The target is homogentisate 1,2-dioxygenase from Alphaproteobacteria. Its site is a patch of strands and loops bordered by a short helix, and the binder is an antibody Fv. Every structure and binding outcome here is computed, with no affinity measurement behind it.

Target sequence: MLLAALLLAQTAPCTAMDANLPAPLAGWTSSAPHPGLMLGHATTLDISGYAAMSRTDFTVTEAGMYGVALDQGGWIDVAPKGRASLTSVGHGHGPECSTIRKIVRFALKPGVYTLTLSKLTKAPRVMLIRDGG

Starting design: VH: QVQLVQSGAEVKKPGASVKVSCKASGYTFTGFEIHWVRQAPGQGLEWMGYIHPFFGWTKYAQNFQDRVTMTRDTSISTAYMELSRLRSDDTAVYYCARQIIYNGDSDFLAYWGQGTTVTVSS VL: DIVMSQSPSSLSASVGDRVTITCKSSQSLYIPEAGKDALAWYQQKPGKSPKLLIYWADKLESGVPDRFSGSGSGTDFTLTISSLQPEDFATYYCQQAGRGYTFGQGTKLEIK

Numbering runs sequentially along each chain. Binder residues are marked heavy or light, and all others belong to the target. Each step mutates the parent, the best design so far, and only a higher-ranking variant replaces it.

Step 1. Heavy Phe55 rests on Ile103, and heavy Trp57 spans Pro22, Leu25, Gly94, Pro95 and Ile103. What does heavy Phe55→Leu/Trp57→Tyr do?

Prediction: The variant ranks higher and becomes the parent. Heavy Leu55 covers Pro22, Pro24 and Leu25, while heavy Tyr57 lies along His93, Gly94 and Pro95 and hydrogen-bonds to the His93 backbone. The pair may succeed by adding a polar anchor while keeping nonpolar cover.

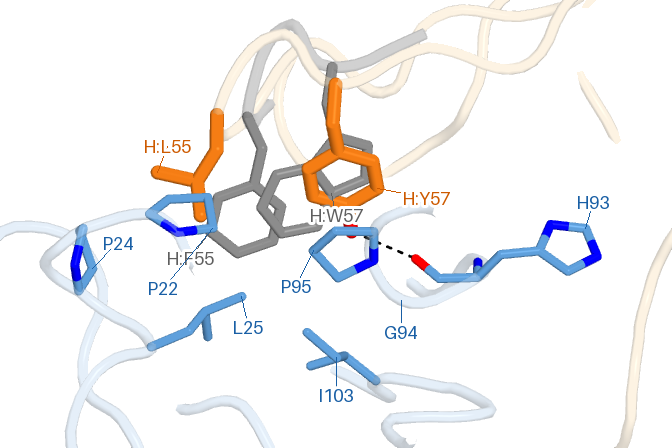
Heavy Phe55→Leu/Trp57→Tyr, with old side chains gray, new ones orange, and target residues including Pro22, Leu25 and His93 blue. Throughout, dashed lines are the polar contacts of just the one model drawn; the text follows the consensus of the predictions, so the two can differ.

Step 2. Heavy Gly31 makes a backbone-to-backbone hydrogen bond with His91, and heavy Tyr50 leans on His93. How does heavy Gly31→Leu/Tyr50→Leu fare?

Prediction: Predicted binding is greatly reduced, and no reliable complex emerges. Losing the aromatic ring against His93 may be responsible, but the mutations are not tested separately.

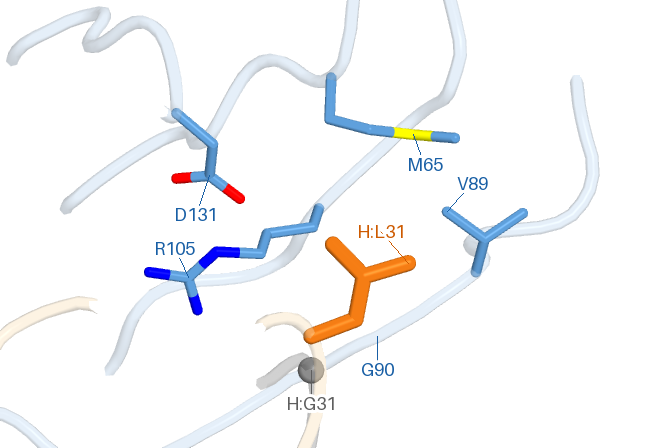
Heavy Gly31→Leu near target Met65, Val89 and Arg105.

Step 3. Heavy Phe32 covers Val89 and Gly90, heavy Tyr57 holds His93 through Pro95, and heavy Ile100 has no persistent contact. What follows from heavy Phe32→Gly/Tyr57→Leu/Ile100→Val?

Prediction: The design ranks far lower. Its placement is uncertain, plausibly because two aromatic contacts disappear together.

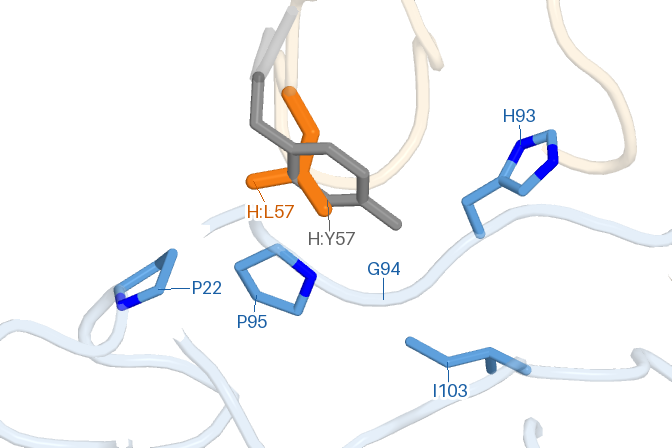
Heavy Tyr57→Leu beside target His93, Gly94 and Pro95.

Step 4. Heavy Asn103 touches Trp75 and Ile76, hydrogen-bonds to the Ile76 backbone, and bonds to Lys102 through its own backbone. What is the effect of heavy Asn103→Asp?

Prediction: Predicted binding is essentially unchanged, so the parent stays. Aspartate lacks the amide's hydrogen-bond donor and keeps only the Trp75 contact. New packing elsewhere, including heavy Phe54 on Ile129, may compensate.

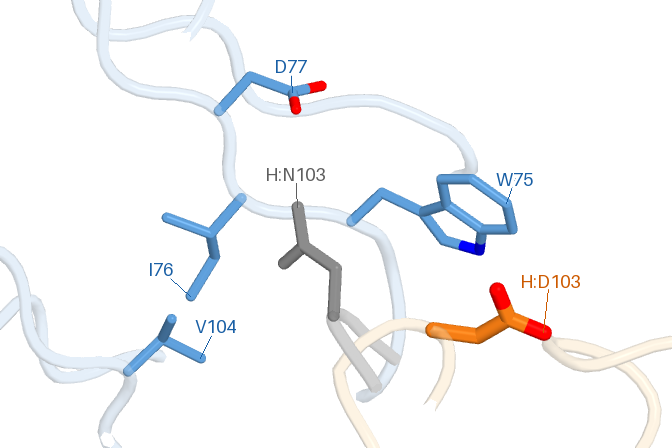
Heavy Asn103→Asp beside target Trp75 and Ile76.

Step 5. With heavy Asn103 still against Trp75 and Ile76, what about heavy Asn103→Gln?

Prediction: This mutation is expected to enhance affinity and is kept. Glutamine retains both contacts and the Ile76 backbone bond, and also reaches Val104. Its extra methylene probably extends the packing without sacrificing the amide.

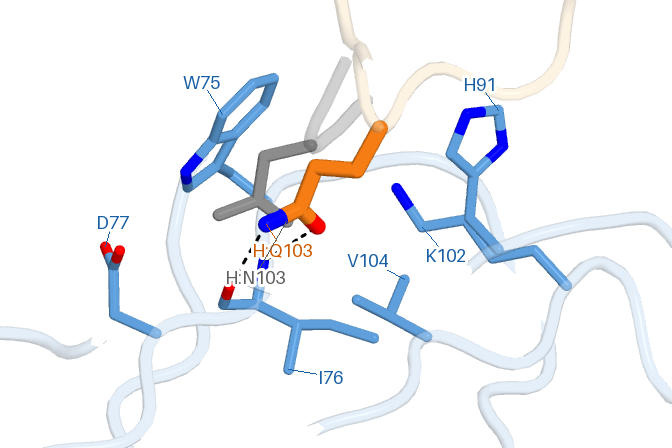
Heavy Asn103→Gln with target Trp75, Ile76 and Val104.

Step 6. Heavy Tyr57 bonds to the His93 backbone, while heavy Asp105 forms a salt bridge with Arg101 and a backbone bond to His93. How does heavy Tyr57→Leu/Asp105→Leu compare?

Prediction: The predicted effect is strongly negative. Heavy Leu57 touches only Pro95, and heavy Leu105 only Gly73. These nonpolar contacts apparently cannot replace the hydrogen bonds and charge pairing.

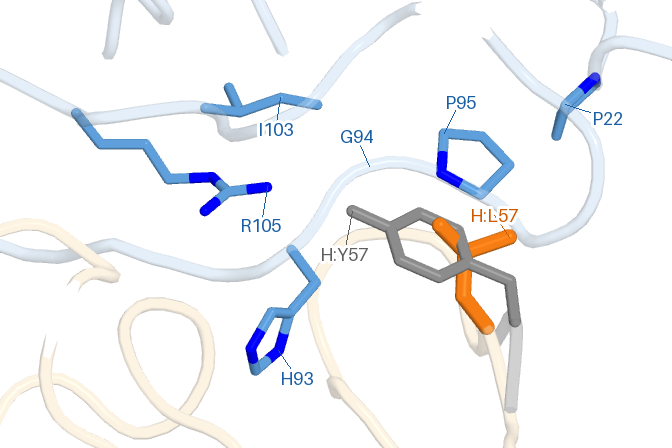
Heavy Tyr57→Leu near target Pro22, His93 and Pro95.

Step 7. Heavy Phe54 lies against Arg105, Ile129 and Asp131, and heavy Tyr57 against His93 through Pro95. What happens with heavy Phe54→Val/Tyr57→Ser?

Prediction: The variant ranks lower. Heavy Val54 keeps only Asp131, and heavy Ser57 only Pro95. Serine has a hydroxyl but is probably too short to reproduce tyrosine's bond, though either mutation could contribute.

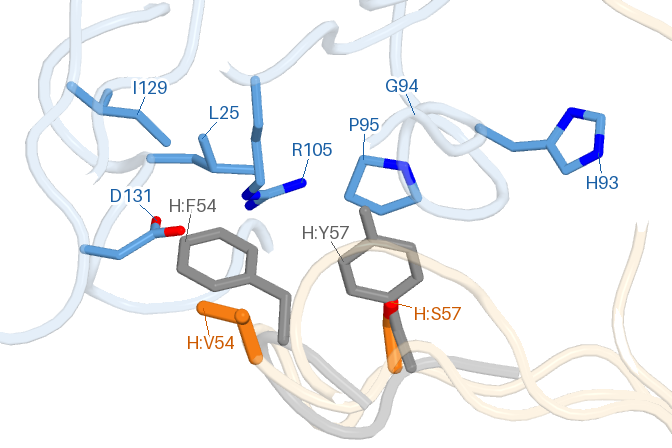
Heavy Phe54→Val/Tyr57→Ser with target His93, Pro95, Arg105 and Asp131.

Step 8. Heavy Phe54 has those same three partners, and heavy Gln103 meets Trp75, Ile76 and Val104. Where does heavy Phe54→Asp/Gln103→Ser rank?

Prediction: Predicted binding is reduced. Heavy Asp54 gains a salt bridge with Arg105 but sits near the like-charged Asp131, and heavy Ser103 merely grazes His91. Repulsion, the lost glutamine contacts or both may outweigh the bridge.

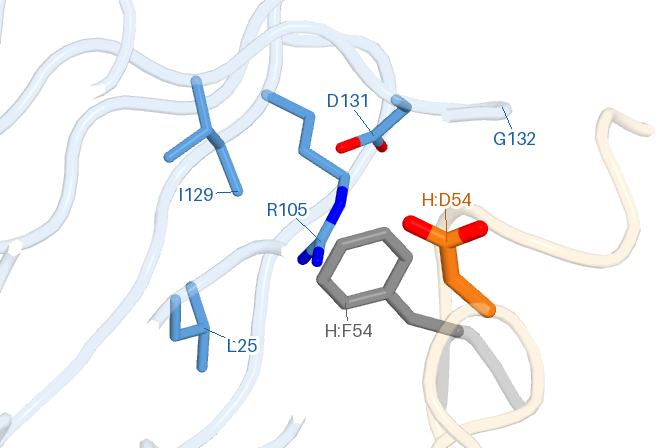
Heavy Phe54→Asp beside target Arg105, Ile129 and Asp131.

Step 9. Heavy Gly104 makes no lasting contact with the target. What does heavy Gly104→Ala do?

Prediction: The ranking hardly moves, and glycine stays. Alanine only brushes Trp75, His91 and Lys102, suggesting that a methyl group fits but adds little.

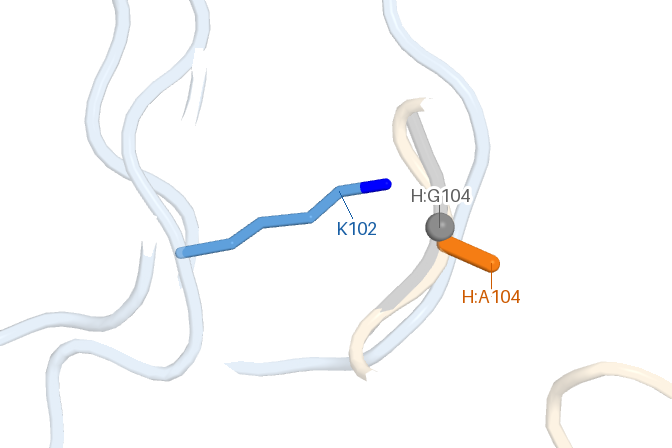
Heavy Gly104→Ala near target Lys102.

Step 10. Heavy Glu33 hydrogen-bonds to both the backbone and the side chain of His93. How does heavy Glu33→Asn fare?

Prediction: It is expected to reduce affinity sharply, and the binder can no longer be placed with confidence. Asparagine is shorter and neutral, so His93 may need a carboxylate partner here.

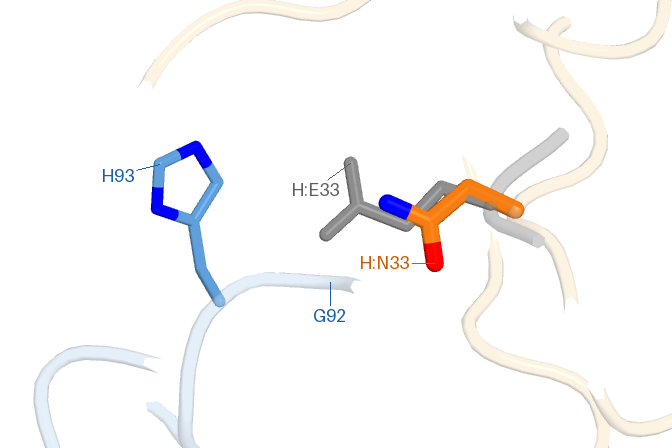
Heavy Glu33→Asn beside target Gly92 and His93.

Step 11. Heavy Gly31 offers only its backbone bond to His91, which heavy Ile101 scarcely reaches. What follows from heavy Gly31→Leu/Ile101→Leu?

Prediction: Predicted binding is improved, and both mutations carry forward. Heavy Leu31 keeps the backbone bond and adds packing against Met65, Val89 and Arg105, while heavy Leu101 also meets Val89. Burying this largely nonpolar patch is the likely benefit, which points to heavy Tyr50→Leu as the problem in step 2.

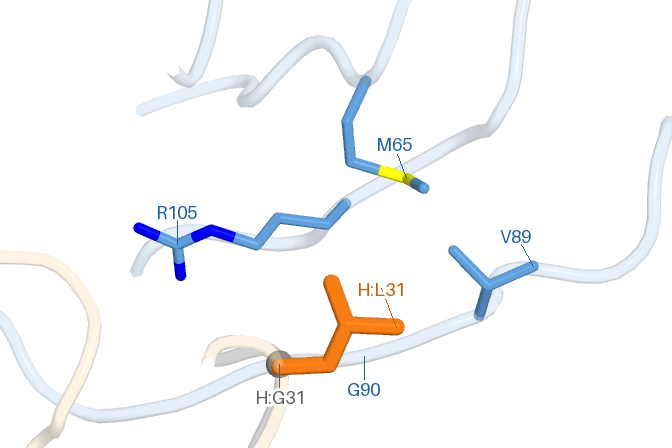
Heavy Gly31→Leu with target Met65, Val89, Gly90 and Arg105.

Step 12. Heavy Leu55 covers Pro22, Pro24 and Leu25, heavy Tyr57 holds His93 through Pro95, and heavy Leu101 touches Val89. What about heavy Leu55→Val/Tyr57→Ala/Leu101→Phe?

Prediction: The design ranks far lower, with no dependable geometry to inspect. Every variant that removes heavy Tyr57 has dropped, which implicates that loss, although other mutations always accompany it.

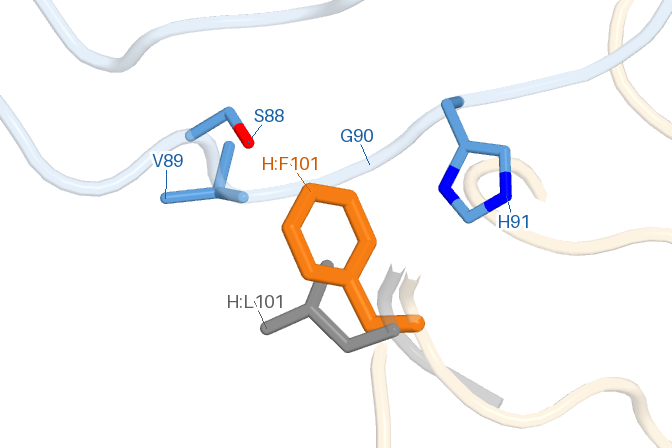
Heavy Leu101→Phe near target Ser88, Val89 and His91.

Step 13. Heavy His52 bonds to the His91 backbone, heavy Tyr102 rests on Trp75 with its backbone bonded to His91, and heavy Gly104 skims the surface. What is the effect of heavy His52→Asn/Tyr102→Ser/Gly104→Ala?

Prediction: The predicted effect is positive, giving a new parent. Heavy Asn52 and heavy Ala104 make only glancing contacts, and heavy Ser102 keeps the backbone bond. Elsewhere, the heavy Thr30 backbone bonds to Arg105 and heavy Asp107 settles against His93. The contacts at the mutated positions do not explain the gain.

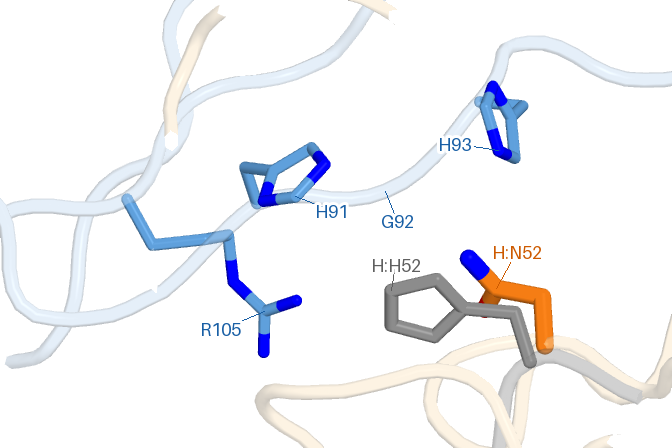
Heavy His52→Asn beside target His91, Gly92 and His93.

Step 14. Heavy Gln99 rests against His91, and light Tyr101 hydrogen-bonds to His93. How does heavy Gln99→Lys/light Tyr101→Leu compare?

Prediction: The pair ranks higher and is adopted. Heavy Lys99 hydrogen-bonds to His91, as do heavy Asp105 and the heavy Ala104 backbone. Light Leu101 has no stable contact, and heavy Ser102 loses its bond. The richer network around His91 may outweigh these losses.

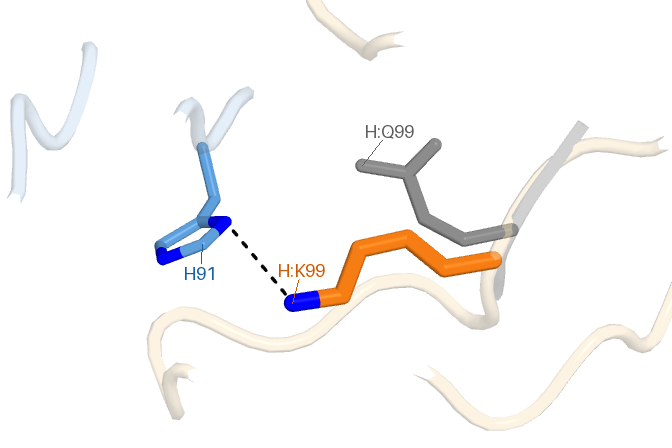
Heavy Gln99→Lys next to target His91.

Step 15. Heavy Glu33 touches Gly92 and His93 and bonds to the latter's backbone, while heavy Phe54 covers Arg105, Ile129 and Asp131. What happens with heavy Glu33→Asp/Phe54→Asn?

Prediction: Predicted binding is about unchanged, so neither is kept. Heavy Asp33 preserves the backbone bond, and heavy Asn54 hydrogen-bonds to Asp131. Set beside step 10, this suggests that charge matters more than length at heavy position 33.

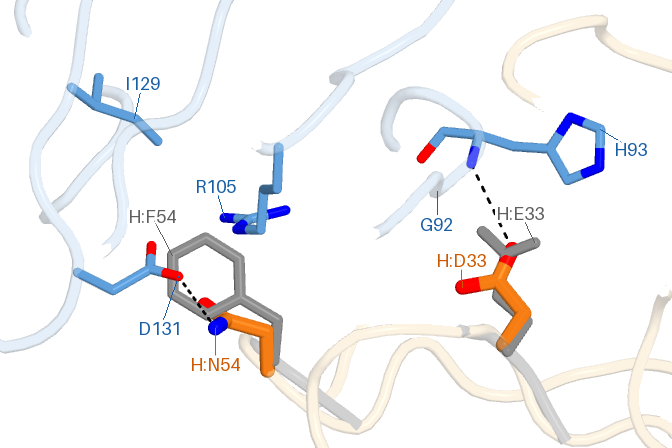
Heavy Glu33→Asp/Phe54→Asn with target His93, Arg105 and Asp131.

Step 16. Heavy Phe32 lies on Val89 and Gly90, and light Arg99 has no regular target partner. Where does heavy Phe32→Asp/light Arg99→Lys rank?

Prediction: It ranks lower. Heavy Asp32 hardly reaches the target, light Lys99 remains unengaged, and the bonds to His91 rearrange, with heavy Leu31 losing its own. A carboxylate probably suits the nonpolar Val89 surface poorly.

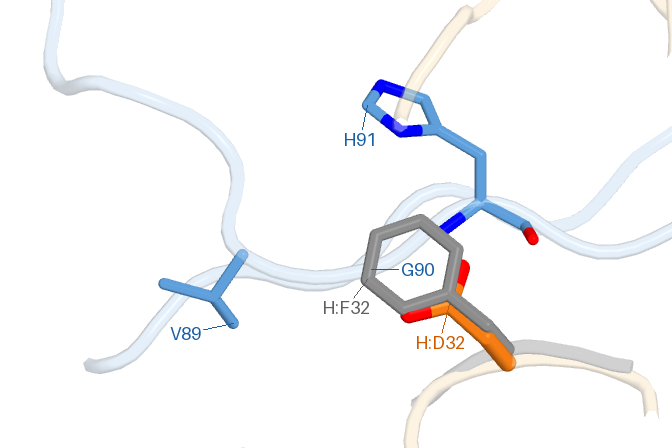
Heavy Phe32→Asp near target Val89, Gly90 and His91.

Step 17. Heavy Phe54 still spans Arg105, Ile129 and Asp131. What does heavy Phe54→Gln do?

Prediction: The predicted effect is roughly neutral, and the parent stands. Glutamine touches only Asp131, so the ring's wider packing seems dispensable.

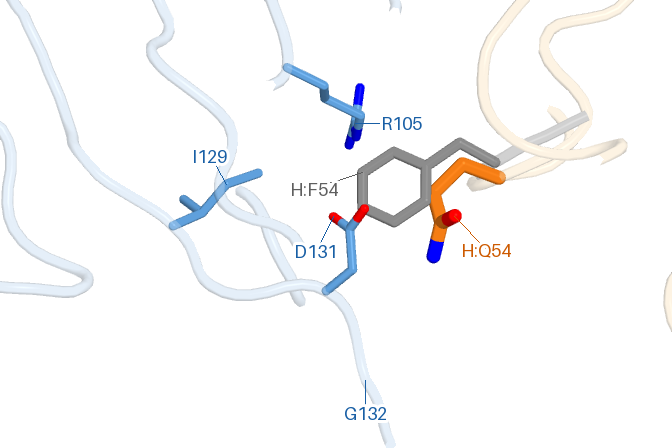
Heavy Phe54→Gln beside target Arg105, Ile129 and Asp131.

The best design comes from step 14 and ranks far higher than the start, with a confidently predicted interface. It carries heavy Gly31→Leu/His52→Asn/Phe55→Leu/Trp57→Tyr/Gln99→Lys/Ile101→Leu/Tyr102→Ser/Asn103→Gln/Gly104→Ala and light Tyr101→Leu.

Final design: VH: QVQLVQSGAEVKKPGASVKVSCKASGYTFTLFEIHWVRQAPGQGLEWMGYINPFLGYTKYAQNFQDRVTMTRDTSISTAYMELSRLRSDDTAVYYCARKILSQADSDFLAYWGQGTTVTVSS VL: DIVMSQSPSSLSASVGDRVTITCKSSQSLYIPEAGKDALAWYQQKPGKSPKLLIYWADKLESGVPDRFSGSGSGTDFTLTISSLQPEDFATYYCQQAGRGLTFGQGTKLEIK

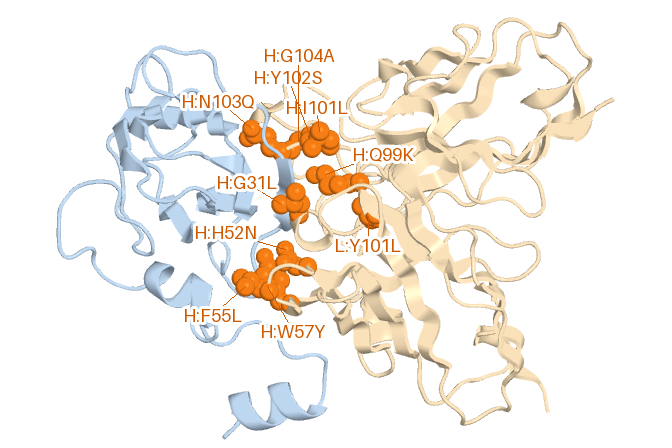
The final complex, with the target pale blue, the binder pale orange, and side chains that differ from the start as orange spheres.

The predictions favor a binder that surrounds target His91 and His93 with hydrogen bonds, mainly from the heavy chain. That means a carboxylate at heavy 33 and tyrosine at heavy 57, supported by heavy Lys99, heavy Asp107 and the ring of heavy Tyr50. Heavy Asp105 joins this network and also pairs with Arg101.

Around that polar center, they favor nonpolar cover: leucines at heavy 31 and 101 and phenylalanine at heavy 32 over the Val89 patch, and leucine at heavy 55 against Pro22, Pro24 and Leu25. At heavy 103 they prefer glutamine, whose long amide reaches Val104 while bonding to the Ile76 backbone. It is the only gain traced to a single mutation.

Heavy 54 tolerates neutral amides, and heavy 104 accepts glycine or alanine. The changes to avoid, mostly judged from combined mutations, are neutralizing heavy 33 or 105, removing the aromatic rings at heavy 32, 50 or 57, and placing an acid beside Asp131 while shortening heavy 103 to serine.